Researcher: The target is a winged helix DNA-binding domain-containing protein from Bacillota: MEERHYKYIVNFTKGSFYYNIQKLEEKKYIKRVDKLDNTRETQNYVITELGNKEFEKLMYKYGSKTEYVNLSFYGAMLFADEYKTDELKKLIEIQIEQTKERIFLLEKSLEHDNTVSTYFKKMMENSLSHHLVNVQWFEDLIKSL

The starting design is a 66-residue minibinder: MKTELTEEQRALVRSAARWFANDPDEDKGEALAFFLLAMFRLAGRDGEAQPINPDPIRDALEEARR

Where does it sit?

Modeller: The binder's second helix lies against target I21, L24, F55 and Y62. Its first helix reaches target D113 and F120, its third covers F17 and Y18, and a loop pairs with the target strand at Y45. All structures and binding effects here are computed from models, not measured. Each design is compared with the incumbent, the best so far.

Researcher: Binder F34 rests on target F55, L58, M59 and Y62, L36 on F17, I21 and L24, and D55 hydrogen-bonds to Y18. Does F34L/L36D/D55W improve binding?

Modeller: No, predicted binding is worse, and no reliable pose emerges. Burying aspartate among hydrophobic side chains is a plausible cause, but the mutations aren't separated.

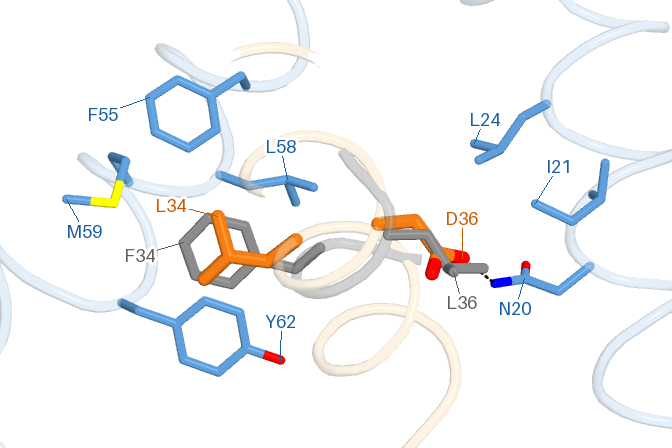
F34L and L36D near target I21, L24, F55 and Y62, with old side chains gray, new ones orange and target residues blue. Dashes in these pictures mark polar contacts in a single prediction; the discussion ignores those that don't recur across predictions.

Researcher: Binder R18 forms a salt bridge with target D113, F40 contacts I21, I30, Y45 and I47, and R58 lies along K14, F17 and Y18. Is R18D/F40V/R58V stronger, weaker or unchanged?

Modeller: Much weaker, by prediction, with no trustworthy placement. Aspartate would repel target D113, and the valines probably fall short of the surfaces their predecessors covered.

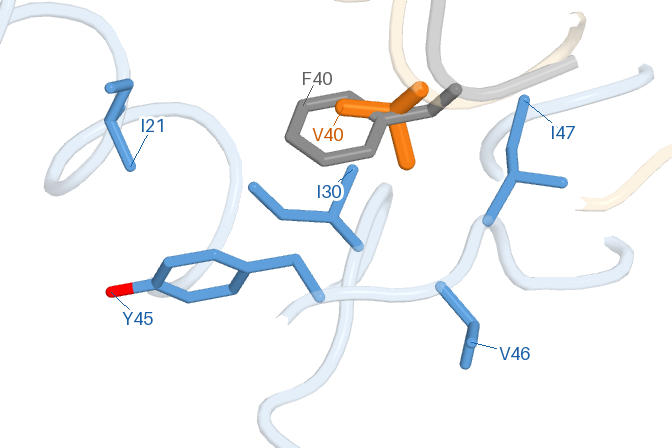
F40V beside target I21, I30, Y45 and I47.

Researcher: Binder I52 makes a backbone hydrogen bond with target Y45, and P54 touches F17, Y18, I21 and Y45. With F40 changed too, is F40L/I52M/P54L likely to hurt?

Modeller: No, the predicted interaction stays about the same. L40 keeps target I30 and Y45, L54 keeps all but Y18, and M52 preserves the backbone bond. Similar hydrophobic side chains seem to suffice.

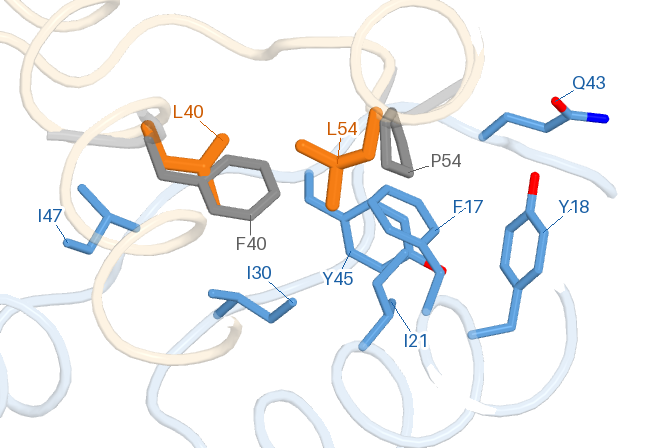
P54L and F40L among target F17, I21, I30 and Y45.

Researcher: Binder R41 hydrogen-bonds to target N52, leans on F55 and pairs with E56, while I57 touches F17. Should R18Q/R41F/I57Y, which also replaces the partner of D113, bind worse than the incumbent?

Modeller: Yes, it is predicted to, and its pose is uncertain. Neither glutamine nor phenylalanine can form a salt bridge, which may explain it, though tyrosine could contribute.

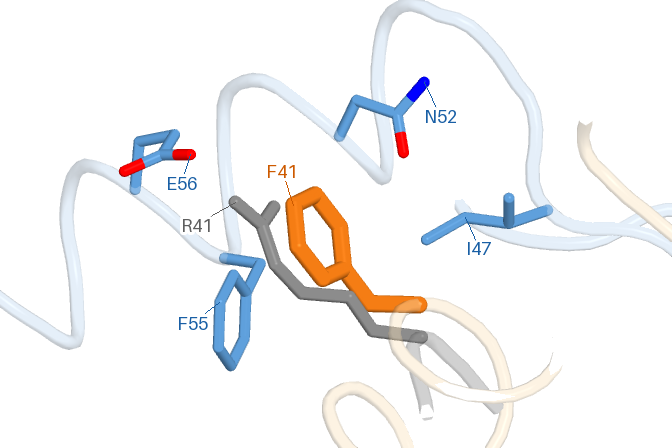
R41F near target N52, F55 and E56.

Researcher: Binder A49 touches target V46, F34 sits by F55 and Y62, and R58 by F17 and Y18. Does F34W/A49F/R58F improve binding?

Modeller: No, it's roughly neutral in the prediction. W34 keeps the same partners, F49 adds target V33 and F58 adds F12. Lost contacts elsewhere, including a hydrogen bond from binder S15 to target S117, may offset that.

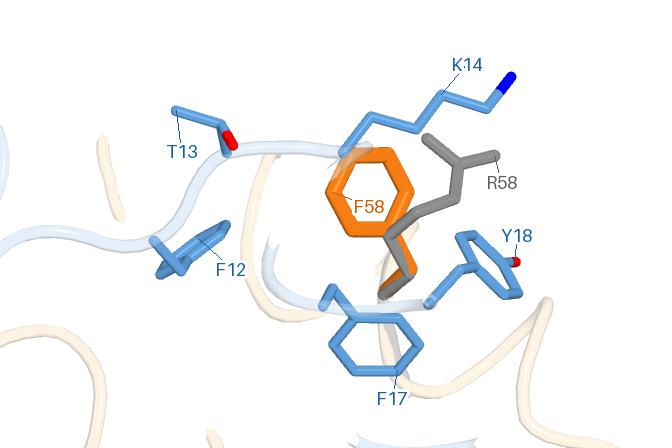
R58F against target F12, K14, F17 and Y18.

Researcher: Binder A21 touches target I9, I52 pairs with Y45, and R58 covers K14, F17 and Y18. Where does A21R/I52L/R58W fall: stronger, weaker or unchanged?

Modeller: Stronger, as modelled, and it becomes the incumbent. W58 adds target F12 and T13, L52 keeps the backbone bond, and R21 has no lasting partner. A broad ring may suit this aromatic patch, but no mutation can take the credit alone.

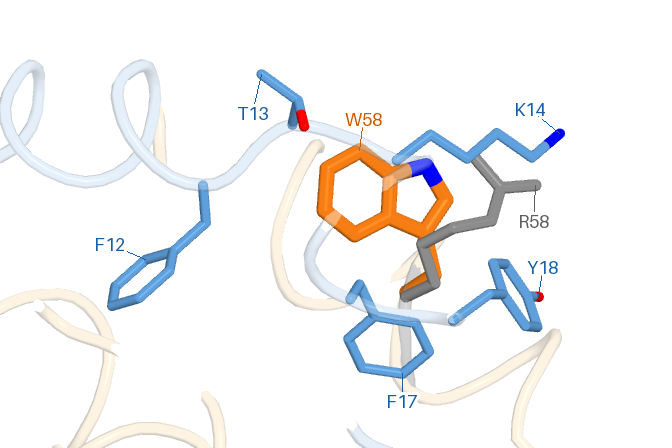
R58W alongside target F12, T13, K14, F17 and Y18.

Researcher: Binder L61 now rests on target F17. Is L61F likely to hurt?

Modeller: No, predicted binding hardly moves. The ring contacts target F12 instead, apparently an even trade.

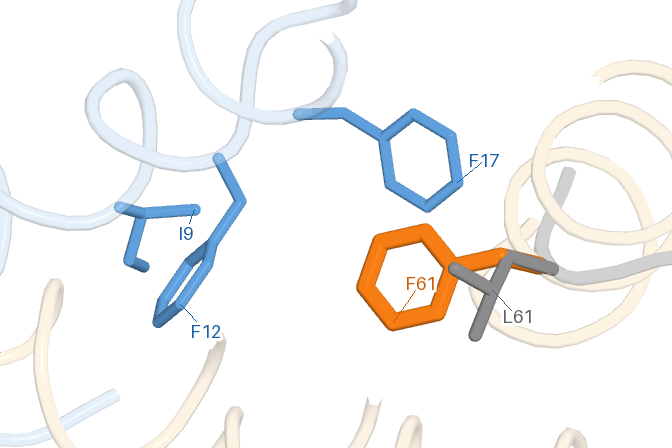
L61F near target I9, F12 and F17.

Researcher: Binder A49 still touches target V46. Should A49W bind worse than the incumbent?

Modeller: No, it should bind about the same. Tryptophan reaches only V46, so its extra bulk seems to go unused.

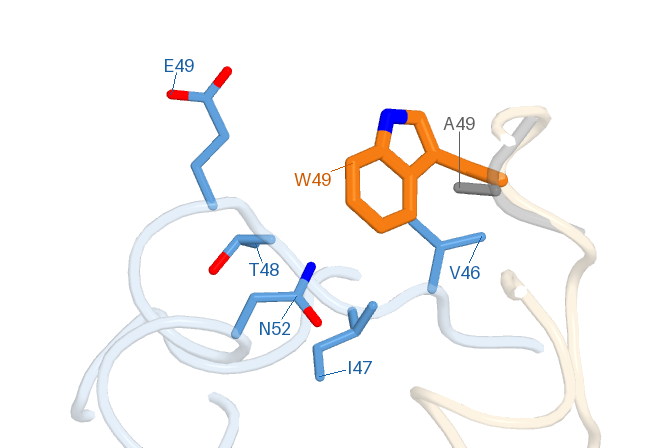
A49W beside target V46 and I47.

Researcher: Binder R21 lacks a regular partner, A31 grazes target Y62, and L37 contacts L24, G51, E54 and F55. Does R21Q/A31E/L37M improve binding?

Modeller: No, the prediction is roughly neutral. Q21 finds target Y8, E31 meets Y62, and M37 exchanges G51 for Y29. Methionine plausibly fills leucine's hydrophobic role.

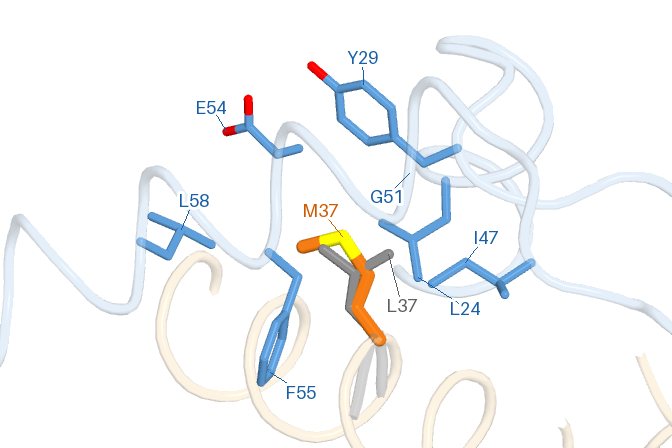
L37M among target L24, Y29, E54 and F55.

Researcher: Binder N22 makes no consistent contact, A38 sits against target F55, and L52 pairs with Y45. Is N22W/A38W/L52I stronger, weaker or unchanged?

Modeller: Far weaker, by prediction. Yet W22 reaches target L106, F120 and S127, W38 still touches F55, and I52 keeps the backbone bond, while binder W58 loses target F12. These contacts don't explain so large a drop, though tryptophan may crowd a space that fitted alanine.

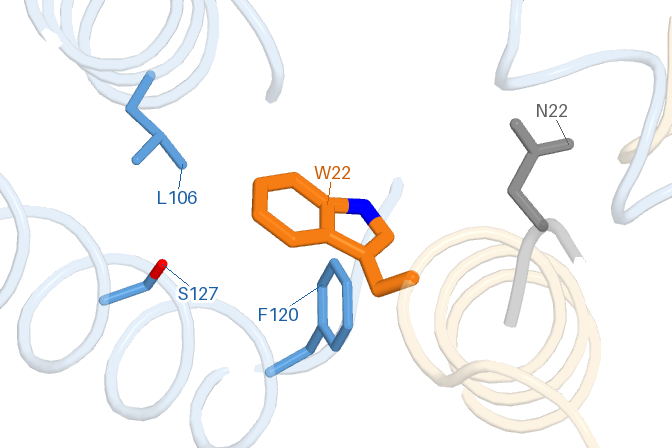
N22W near target L106, F120 and S127, with the old binder laid onto the new pose.

Researcher: Binder L36, L37 and F40 together cover target F17, I21, L24, I30, Y45 and F55. Is L36I/L37T/F40N likely to hurt?

Modeller: Yes, it is predicted to hurt badly, and no dependable pose remains. Threonine and asparagine put small polar groups against a hydrophobic surface, and branching close to the backbone at 36 and 37 may also strain the helix.

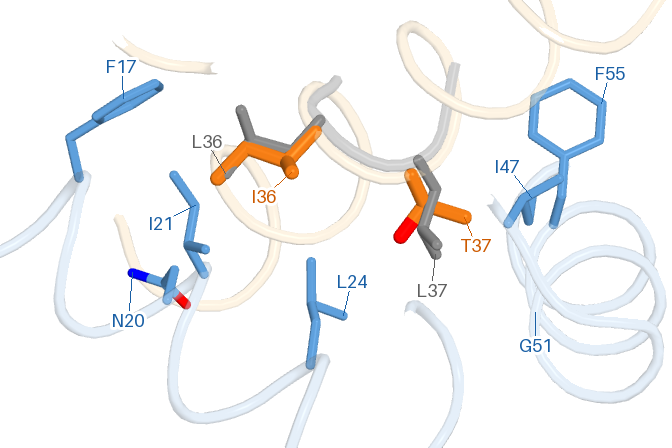
L36I and L37T facing target F17, I21, L24 and F55.

Researcher: Back to binder L61, on target F17. Should L61M bind worse than the incumbent?

Modeller: No, about the same is expected. Methionine holds no stable contact, which, together with L61F, suggests this position contributes little.

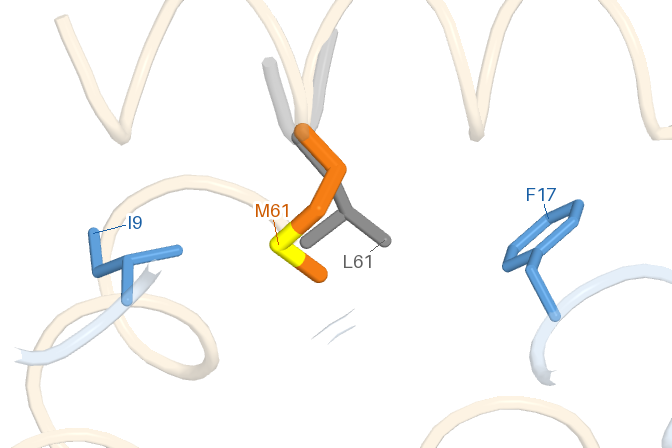
L61M near target I9 and F17.

Researcher: Binder S15 hydrogen-bonds to target S117 and touches F120, R21 has no partner, and W58 spans F12, T13, K14, F17 and Y18. Does S15A/R21A/W58F improve binding?

Modeller: No, it's predicted to be about neutral. A15 loses the hydrogen bond, A21 stays unengaged, and F58 gives up target F12 and T13. Binder R14 also leaves target T115. Those contacts appear dispensable, so tryptophan isn't clearly superior at 58.

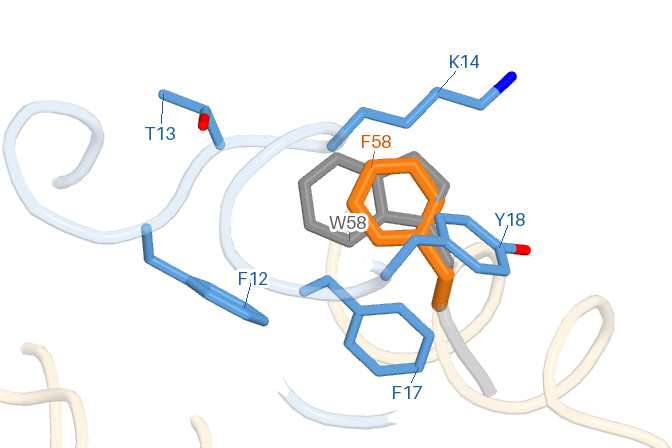
W58F beside target F12, T13, K14, F17 and Y18.

Researcher: Binder A31 only brushes target Y62. Is A31K stronger, weaker or unchanged?

Modeller: Stronger in the prediction, making it the incumbent. Lysine lies against Y62, perhaps setting its long chain and positive charge by the ring. E31 also reached Y62 in a neutral design, so contact alone may not be enough.

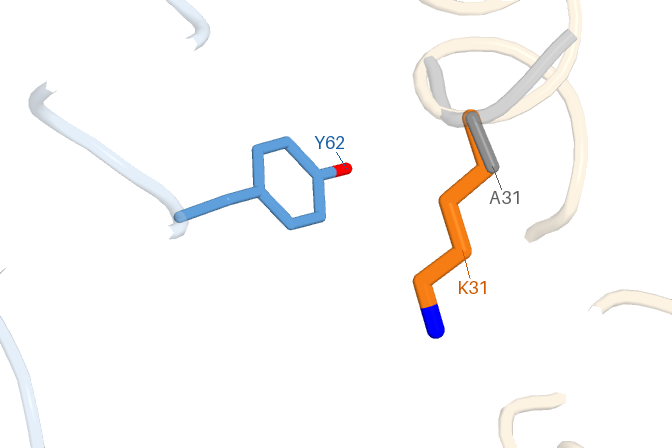
A31K next to target Y62.

Researcher: Binder N22 and D23 have no regular target partners, and K31 rests on target Y62. Is N22E/D23V/K31A likely to hurt?

Modeller: No, it is predicted to help, and it becomes the incumbent. E22 and V23 make no lasting contact, A31 again only grazes Y62, and binder N53 loses a hydrogen bond to target N44. Contacts don't account for the gain. Since alanine simply undoes the previous mutation, N22E, D23V or both are implicated, possibly through the binder's own shape.

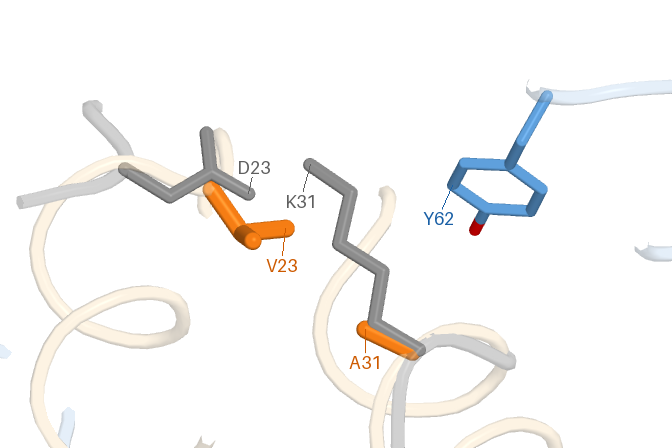
K31A and D23V, shown with target Y62.

Researcher: Binder E30 forms a salt bridge with target K61 and a hydrogen bond with Y62, F40 contacts I21, I30 and Y45, and A49 touches V46. Should E30K/F40Q/A49V bind worse than the incumbent?

Modeller: Yes, predicted binding is worse. K30 loses both polar links and puts a positive charge near target K61. Q40 trades I21 for I47, V49 leaves V46, and binder R18 loses its salt bridge to target D113. Charge repulsion and a polar group in the hydrophobic patch are both plausible causes.

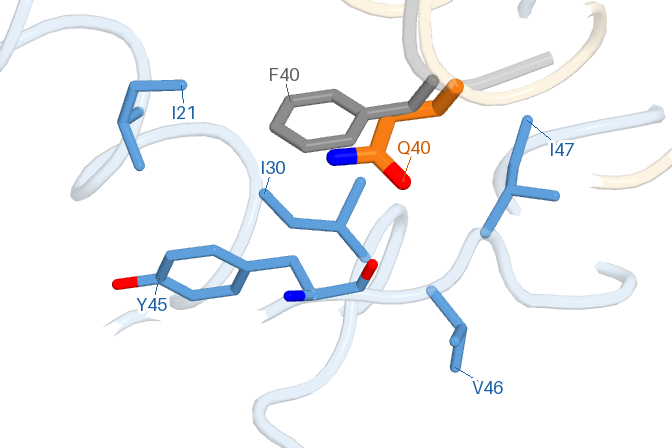
F40Q among target I21, I30, Y45 and I47.

Researcher: Which design comes out best?

Modeller: The one carrying A21R/N22E/D23V/I52L/R58W, which has a confidently modelled interface and is predicted to bind far better than the start: MKTELTEEQRALVRSAARWFREVPDEDKGEALAFFLLAMFRLAGRDGEAQPLNPDPIWDALEEARR

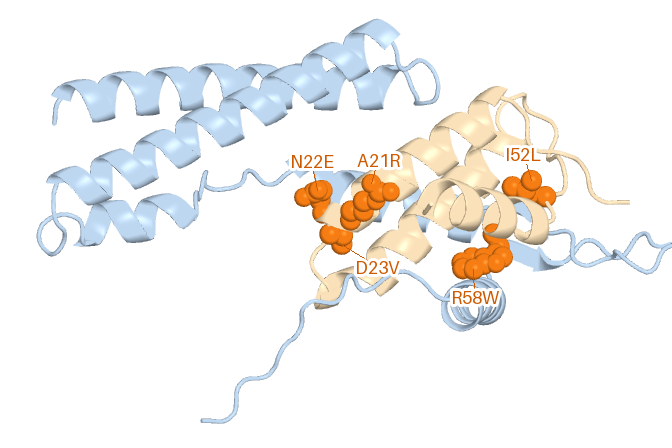
The final complex, with the target pale blue, the binder pale orange and side chains that differ from the start as orange spheres.

Researcher: What does this target want from a binder?

Modeller: The predictions favor a hydrophobic second helix: an aromatic at binder 34 against target F55 and Y62, leucine at 36, leucine or methionine at 37, and phenylalanine or leucine at 40. Around it, they favor keeping binder R18, E30 and R41 opposite target D113, K61 and E56. Binder 52 keeps its backbone bond to target Y45 with several hydrophobic side chains, and tryptophan or phenylalanine suits 58, over target F17 and Y18. The best design also has E22 and V23, for unclear reasons, while extra bulk at 49 or 61 brings no predicted gain.

The predictions argue against polar or much smaller residues at 36, 37 and 40, against removing or reversing the paired charges, and against tryptophans at 22 and 38 together. Those warnings come from combined mutations, so each position's share remains uncertain.